# An antibody Fv against a YdhG-like protein, mutant by mutant

The target is a YdhG-like domain-containing protein from Algoriphagus.

Target sequence: MNPKPNSIEEYFSWFSPEIREKLQSIRDTLKKAVPEATEVISYHMPAIKTSEVLVYYAAQKNHIGYYPTNEPIIEFKKELAGYVTSKGVIQIPYDQELPLKLISDIAIFRREQALIKLENKKKKS

Starting Fv, numbered sequentially along each chain: VH: EVQLVQSGAEVKKPGASVKVSCKASGYGFTPYQMHWVRQAPGQGLEWIGGIQPNYQVTFYRRKFQGRVTMTADTSTSTVYMELSSLRSEDTAVYYCARRVWRLRHGFAYWGQGTLVTVSS VL: DVQVTQSPSSLSASVGDRVTITCRSSQSVNPNTGLNVLSWYLHKPGKAPQLLIYETSNRASGVPDRFSGSGSGTDFTLTISSLQPEDFATYYCQQSSFMSSTFGQGTKVEIK

Here is the predicted structure of the unmutated complex.
């Protein structure tokens, strides 16, 4: 249970060098995948946002948590078969290599969902 | 397995409308875009437009704006394309095609095609 | 509107020949974000189109390895390394964005 950090850099500073390196790899991957997104702190963890928050990520006791909402977990079920997942949650154990391609693809999927939701809101307004 | 099954051939007179259906099975229908593509005799493939079923958000090629309407019925997993004010130039085989996210907008699954003939 | 132009419009070749088809798009393709992408299709009379290549260079499932795609920016190429009798068809490139798509005019490949 983490307090609310004032920045992503502060959040990263709370963890060991090994965990910080993994968090930085995720951060860099997300910035490359969705370069127009802004980085924010939301629900006390790092996230990227366009018209809405796309994905969150956090260091947990025994794993990195990646939180893209539920629809990507359904879409990428085959690719996620080797990971523990629950509604809106993907657990990446610290002893496994980061699935950076999958992390990227899920963020890109979320960007497309956000664009559709934004277009839907414009039509209703 | 993914299947897209289209309604049968239609013969229409100029000025009429046609509504072609595309019934999907073998996947979760609602979040995936369905697109429509036609090929007139002696011509290439022409993209008409598409629909995102879960929000009923449509997007049409400008050439067809005002003449085409796409709808989705999520209870039957069916997409419809209606083309109005038909002309002889609208004679074509009409295909529905599903966009596949993992194939980065590639249309991997196609219906069998529906021949629409516009003649007097 | 995005314009997509293929070259040549048609060609004749013998079985075993290497065939190259080019595609030029008026809008640059972004390879990292999926905002717009370039795909290739095969279309035979009386059949639905078949996806061959997606995202410039990836073969779709079941597509023989004699088909390859390459390119970047606005210029793209489909290559058939050794033409087979079943490769007689019209080939289309397609530029797609999230909510729009444009096909090239097609390239008819005739086998002698």
């Amino acid at each position: 249970m983490n307090p609310k950090p004032n920045s992503i850099e502060e959040y990263f500073s709370w963890f060991s060098p090994e965990i910080r390196e993994k968090l930085q790899s995720i951060r860099d991957t997300l910035k490359k995948a969705v370069p127009e997104a802004t980085e924010v702190i939301s629900y006390h963890m790092p996230a990227i946002k366009t018209s809405e928050v796309l994905v969150y990520y956090a260091a947990q006791k025994n794993h990195i948590g990646y939180y893209p909402t539920n629809e990507p977990i359904i879409e990428f079920k085959k690719e996620l078969a080797g990971y523990v997942t629950s509604k809106g949650v993907i657990q990446i154990p610290y002893d496994q290599e980061l699935p950076l391609k999958l992390i990227s693809d899920i963020a890109i999927f979320r960007r497309e969902q956000a664009l559709i939701k934004l277009e839907n809101k414009k039509k209703k307004s | 397995e993914v299947q897209l099954v289209q309604s049968g051939a239609e013969v229409k007179k100029p000025g009429a409308s046609v509504k072609v259906s595309c019934k999907a099975s073998g996947y979760g229908f609602t979040p995936y875009q369905m697109h429509w593509v036609r090929q007139a005799p002696g011509q290439g493939l022409e993209w008409i437009g598409g629909i995102q079923p879960n929000y009923q958000v449509t997007f049409y090629r400008r050439k067809f704006q005002g003449r085409v309407t796409m709808t989705a019925d999520t209870s039957t997993s069916t997409v419809y394309m209606e083309l109005s004010s038909l002309r002889s130039e609208d004679t074509a085989v009409y295909y529905c095609a599903r966009r596949v996210w993992r194939l980065r907008h590639g249309f991997a699954y196609w219906g069998q095609g529906t021949l629409v003939t516009v003649s007097s | 509107d995005v314009q997509v132009t293929q070259s040549p419009s048609s060609l004749s070749a013998s079985v075993g020949d290497r065939v190259t088809i080019t595609c030029r798009s008026s809008q640059s393709v972004n390879p990292n974000t999926g905002l717009n992408v370039l795909s290739w299709y095969l279309h035979k009379p009386g059949k639905a189109p078949q996806l061959l290549i997606y995202e410039t260079s990836n073969r779709a499932s079941g597509v023989p390895d004699r088909f390859s795609g390459s390119g970047s920016g606005t210029d793209f190429t489909l290559t058939i390394s050794s033409l087979q009798p079943e490769d007689f068809a019209t080939y289309y490139c397609q530029q797609s964005s999230f909510m729009s798509s444009t096909f090239g005019q097609g390239t008819k490949v005739e086998i002698k």

All structures here are predictions, and the binding effects drawn from them are computed rather than measured.

## Heavy W101Y and heavy R102K

The starting Fv is the first baseline. In its CDR-H3, heavy W101 rests against target F76, I108 and F109, while heavy R102 hydrogen-bonds to the backbone of target E75 and pairs with E79. This mutant substitutes tyrosine and lysine, respectively.

Computed binding goes down sharply. The complex cannot be modelled reliably, even though aromatic character and positive charge are both conserved. The pair cannot tell us which mutation is responsible, and neither is kept.

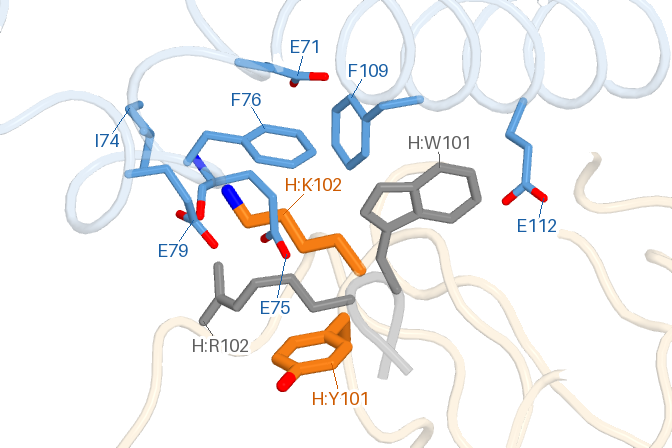
Heavy W101Y and R102K overlaid on the baseline pose, with old side chains gray, new ones orange, and target residues, including E75, F76, E79 and F109, blue. Each close-up shows one of several predicted models, with close polar atoms joined by dashes; the text goes by what most predictions agree on, which may be fewer bonds.

## Heavy Q52I and heavy H105R

Heavy Q52, in CDR-H2, touches target I116 and becomes isoleucine. Heavy H105, in CDR-H3, hydrogen-bonds to target E112 and becomes arginine.

The mutant underperforms badly in silico and is dropped. Isoleucine beside isoleucine and arginine beside glutamate sound compatible, but no trustworthy pose emerges. One or both new side chains may fit the space poorly.

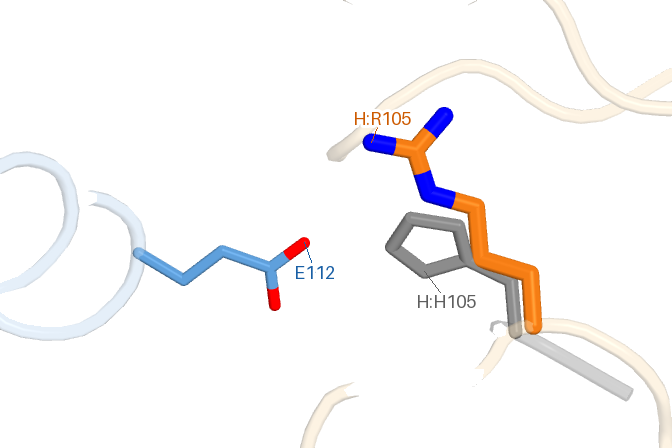
Heavy H105R overlaid on the baseline pose near target E112.

## Heavy W101Y

Tyrosine now replaces heavy W101 with no accompanying mutation, changing the ring that meets target F76, I108 and F109.

Predicted binding is weaker, so tryptophan stays. The Fv's placement is too uncertain to assign new contacts. The smaller, more polar tyrosine probably covers this hydrophobic patch less well.

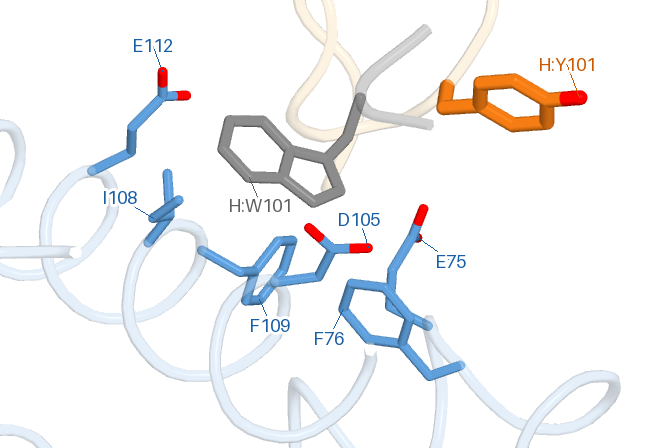
Heavy W101Y overlaid on the baseline pose near target F76, I108 and F109.

## Heavy R102N

Asparagine replaces heavy R102, which links to both the target E75 backbone and the E79 carboxylate.

This mutation is expected to reduce affinity greatly and is not kept. There is no dependable pose to inspect, but a short, neutral amide cannot form the salt bridge and may not reach the backbone either.

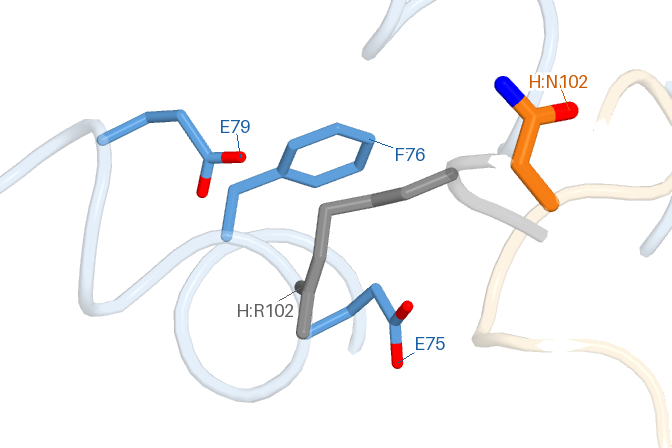
Heavy R102N overlaid on the baseline pose near target E75, F76 and E79.

## Heavy R99F

Heavy R99, in CDR-H3, forms a salt bridge with target E112. The mutant puts phenylalanine there.

Computed binding is essentially unchanged, and the baseline stands. Heavy F99 makes no consistent contact with the target. The salt bridge may therefore be worth little overall, as can happen when pairing two charges barely repays the cost of removing their water.

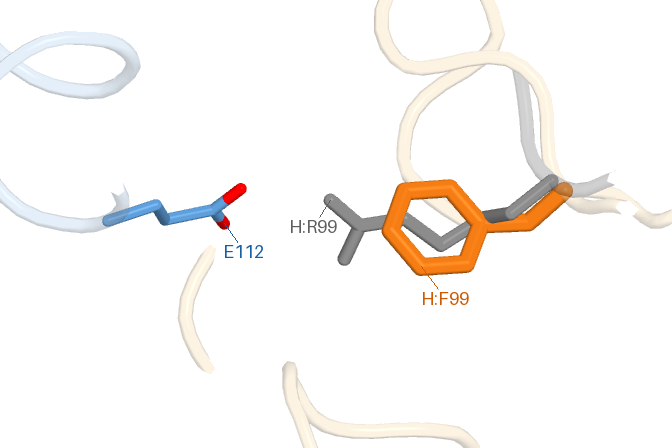
Heavy R99F with target E112.

## Heavy P31I

Heavy P31, in CDR-H1, has no regular partner on the target. It becomes isoleucine.

Computed binding goes up, and this mutant becomes the baseline. Heavy I31 lies against target I74 and E75, so added nonpolar contact is the likely benefit. Elsewhere, light F98 gains contact with target E119, and heavy H105 loses its hydrogen bond to target E112.

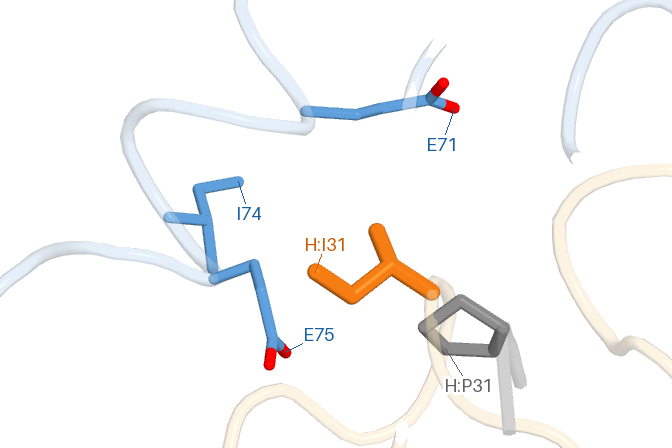
Heavy P31I with target E71, I74 and E75.

## Heavy V57S

In this baseline, heavy V57 of CDR-H2 sits against target I116 and N120. Serine takes its place.

The mutant underperforms in silico, and valine is retained. Heavy S57 still touches target N120 but no longer I116, which suggests that valine's methyl groups supply useful hydrophobic contact. Heavy I31 also loses target E75, and light F98 loses target E119.

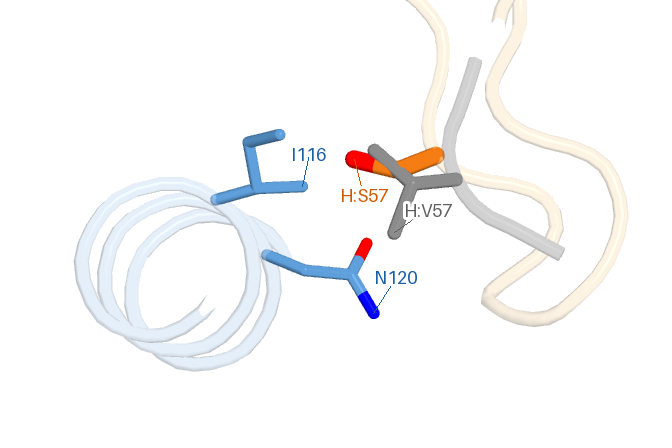
Heavy V57S with target I116 and N120.

## Heavy G28T and heavy Y55L

Heavy G28, in CDR-H1, has no lasting target contact and becomes threonine. Heavy Y55, in CDR-H2, becomes leucine. The tyrosine hydrogen-bonds to target E71 and Q113 and leans on E71, I116 and K117.

Together the mutations are expected to enhance affinity, and both enter the baseline. Heavy T28 reaches target I74, while heavy L55 keeps the contacts with target I116 and K117. The tyrosine's hydrogen bonds disappear, as do one from heavy N54 to target E71 and the contact of heavy I31 with target E75. Better nonpolar packing may outweigh these losses, but neither mutation can be credited alone.

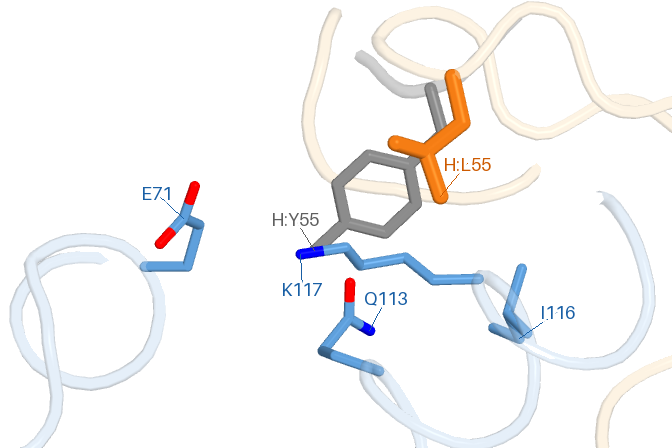
Heavy Y55L with target E71, Q113, I116 and K117.

## Heavy L55V

Heavy L55, resting on target I116 and K117, is shortened to valine.

Predicted binding is much weaker, and leucine remains. The model cannot place this mutant with any certainty. Valine is also hydrophobic, but it branches closer to the backbone and may fall short of the target helix.

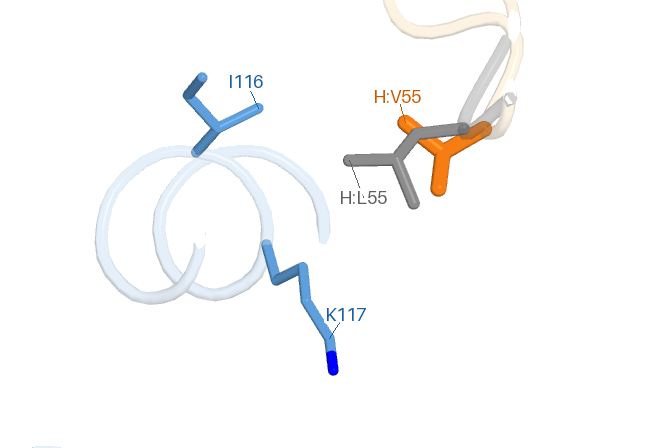
Heavy L55V overlaid on the baseline pose near target I116 and K117.

## Heavy R99K

Lysine replaces heavy R99, the salt-bridge partner of target E112.

Computed binding goes down steeply, with no reliable pose, so arginine stays. Loss of the salt bridge is a poor explanation, since phenylalanine gives it up harmlessly in the starting Fv. The baselines differ, and the contacts leave this result unexplained.

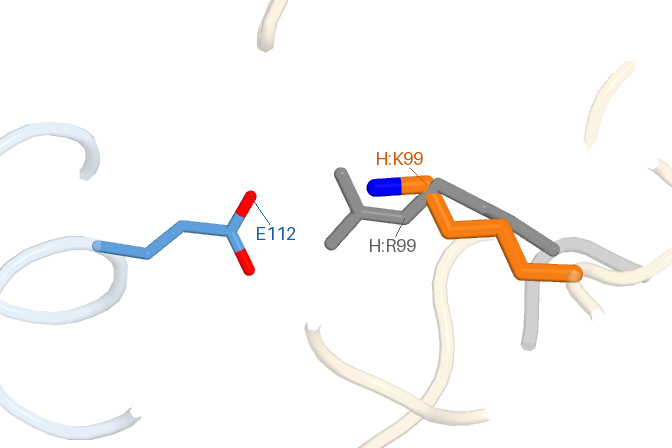
Heavy R99K overlaid on the baseline pose near target E112.

## Light F98L

Light F98, in CDR-L3, spreads across target E112, L115, I116 and E119. It is changed to leucine.

The mutant outperforms the baseline in silico and replaces it. Light L98 keeps all those partners except E119. Target E112 now pairs with heavy R104 instead of heavy R99, heavy W101 loses target I108, and light T33 loses a backbone hydrogen bond to target R111. The smaller side chain may let the neighbouring CDR-H3 settle more favorably around target E112.

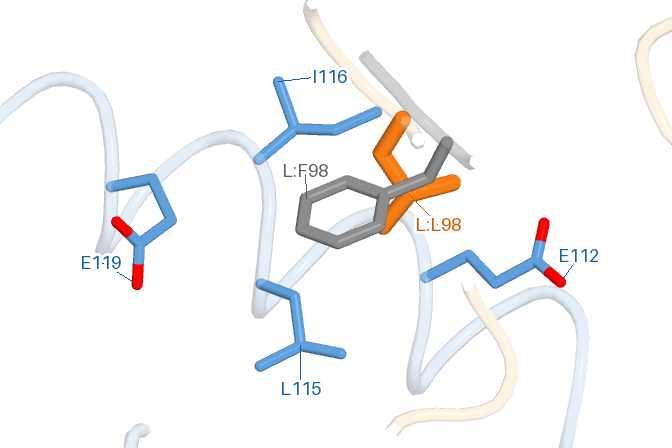
Light F98L with target E112, L115, I116 and E119.

## Heavy Q52R and heavy L55F

Heavy Q52 now only grazes target I116, while heavy L55 contacts target I116 and K117. They become arginine and phenylalanine, respectively.

Predicted binding is far weaker, and both mutations are discarded. The Fv shifts: heavy R52 forms salt bridges with target E75 and E112 and touches F109, while heavy F55 lands on target E71 and I74. Heavy Q33 and N54 gain hydrogen bonds, but heavy T28 loses target I74, and heavy I31 trades target E71 and I74 for E75. The new polar contacts apparently cannot make up for the displaced packing.

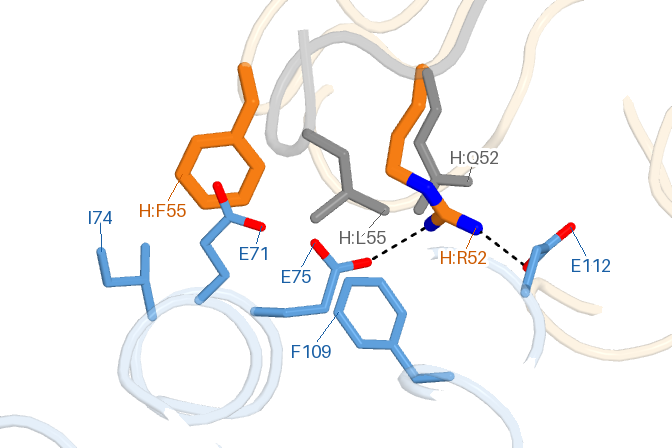
Heavy Q52R and L55F near target E71, I74, E75, F109 and E112, with the baseline overlaid on the new pose.

## Heavy W101V

Heavy W101 now contacts target E75, F76, D105, F109 and E112, and also hydrogen-bonds to E112. Valine replaces it.

The mutant underperforms by a wide margin in silico and is set aside. Heavy V101 merely brushes target E75. Heavy N54 gains a hydrogen bond to target E71 and heavy R102 meets target F76, but these seem poor compensation for the broad indole ring.

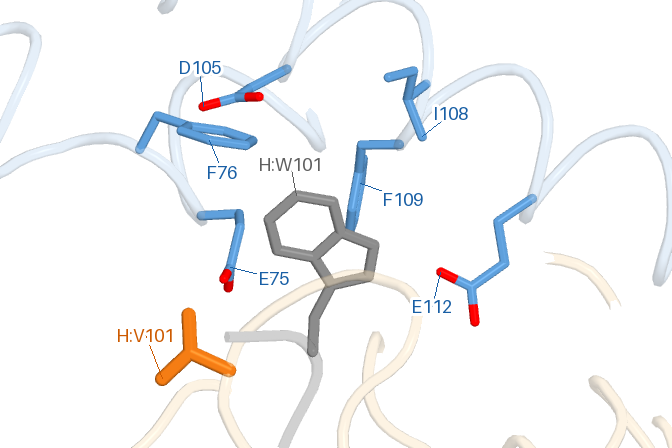
Heavy W101V near target E75, F76, D105, F109 and E112.

## Heavy I31L

Heavy I31, which touches target E71 and I74, is exchanged for its isomer leucine.

The mutation is expected to reduce affinity substantially, so isoleucine stays. Heavy L31 has the same partners, and local contacts do not explain the drop. Farther away, light T33 regains its backbone hydrogen bond to target R111, and heavy R104 loses its salt bridge to target E112. Different branching may subtly alter how the Fv sits.

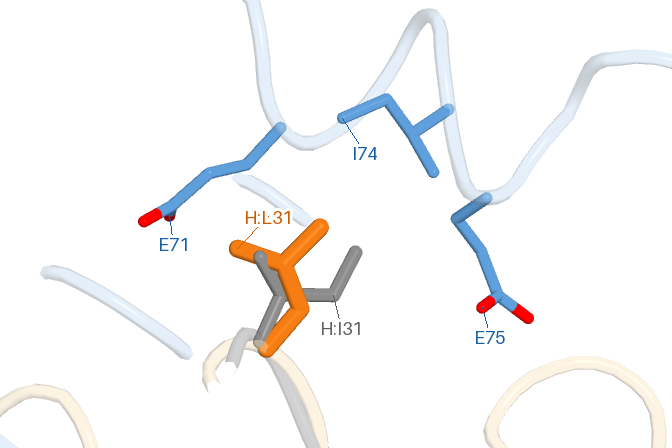
Heavy I31L with target E71, I74 and E75.

## Light T33A

Light T33, in CDR-L1, makes only glancing contact with target L115. It is trimmed to alanine.

Predicted binding is about the same, and the baseline keeps threonine. Light A33 just skims target R111, consistent with a peripheral position that contributes little.

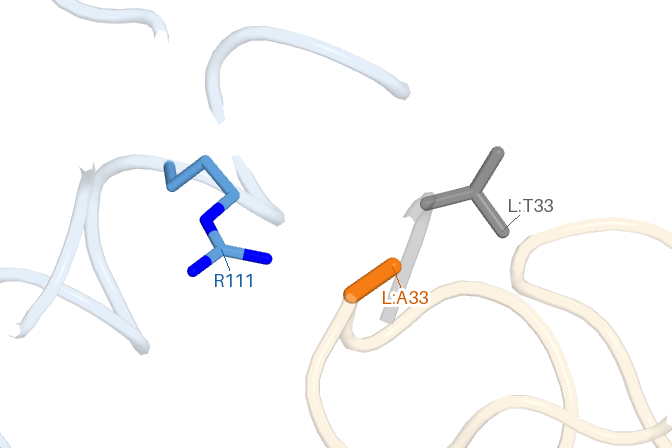
Light T33A with target R111.

## Heavy R102P

Heavy R102 now forms salt bridges with target E75 and E79 and still hydrogen-bonds to the E75 backbone. The mutant substitutes proline.

Computed binding goes down markedly, and arginine is retained. Heavy P102 scarcely reaches target E112, and heavy R104 loses its salt bridge to that residue. As with asparagine, the missing charge and reach are likely causes, and proline may also distort the loop.

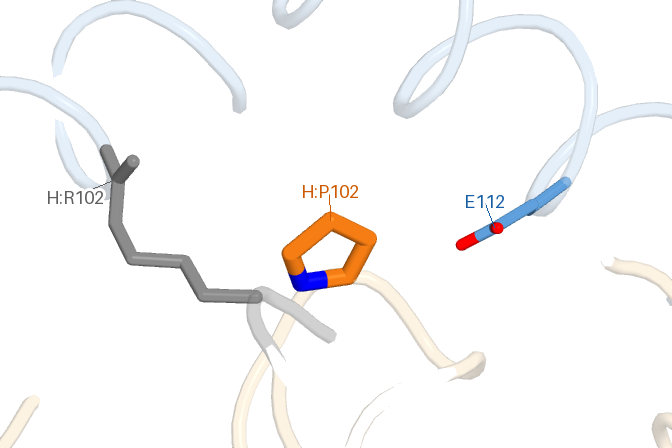
Heavy R102P near target E112, with the baseline overlaid on the new pose.

## Heavy W101Y in the current baseline

Tyrosine again replaces heavy W101, here surrounded by target E75, F76, D105, F109 and its hydrogen-bond partner E112.

Predicted binding is much weaker, leaving the baseline as it is. Heavy Y101 contacts only target E75, although heavy I31 picks up target E75 and heavy R102 picks up target F76. Taken with valine, this suggests that the site needs tryptophan's size and shape, beyond hydrophobic or aromatic character.

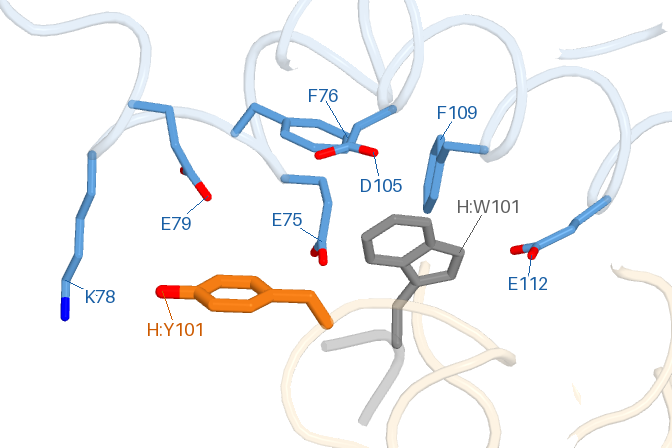
Heavy W101Y near target E75, F76, D105, F109 and E112.

## What this target wants from a binder

The best design of the series carries heavy G28T, P31I and Y55L together with light F98L. Its predicted binding is far stronger than that of the starting Fv, and its interface is modelled with confidence.

Final Fv: VH: EVQLVQSGAEVKKPGASVKVSCKASGYTFTIYQMHWVRQAPGQGLEWIGGIQPNLQVTFYRRKFQGRVTMTADTSTSTVYMELSSLRSEDTAVYYCARRVWRLRHGFAYWGQGTLVTVSS VL: DVQVTQSPSSLSASVGDRVTITCRSSQSVNPNTGLNVLSWYLHKPGKAPQLLIYETSNRASGVPDRFSGSGSGTDFTLTISSLQPEDFATYYCQQSSLMSSTFGQGTKVEIK

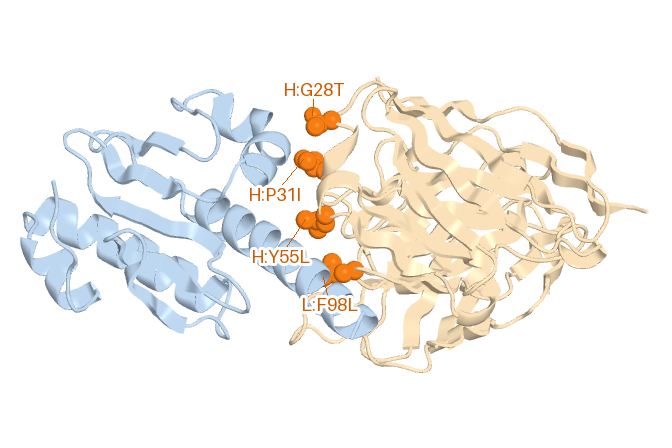
The whole final complex, with the target pale blue, the Fv pale orange, and side chains that differ from the start as orange spheres.

The target presents a helical surface where hydrophobic patches lie among glutamates. At its centre, the predictions favor tryptophan at heavy 101, covering target F76 and F109, and arginine at heavy 102, reaching target E75 and E79. In the final model, heavy R104 pairs with target E112 and heavy Y32 hydrogen-bonds to target E75, though neither is varied here.

Around this core, the predictions favor aliphatic side chains of particular shapes. Isoleucine at heavy 31 covers target I74, joined by heavy T28. Leucine at heavy 55, valine at heavy 57 and leucine at light 98 gather with light M99 around target I116. Light 33 appears to matter little.

The models argue against shrinking heavy 101 or 55, removing the charge at heavy 102, making heavy 57 polar, or trading established packing for extra salt bridges. They also urge care with conservative mutations, since heavy I31L and heavy R99K each weaken predicted binding greatly.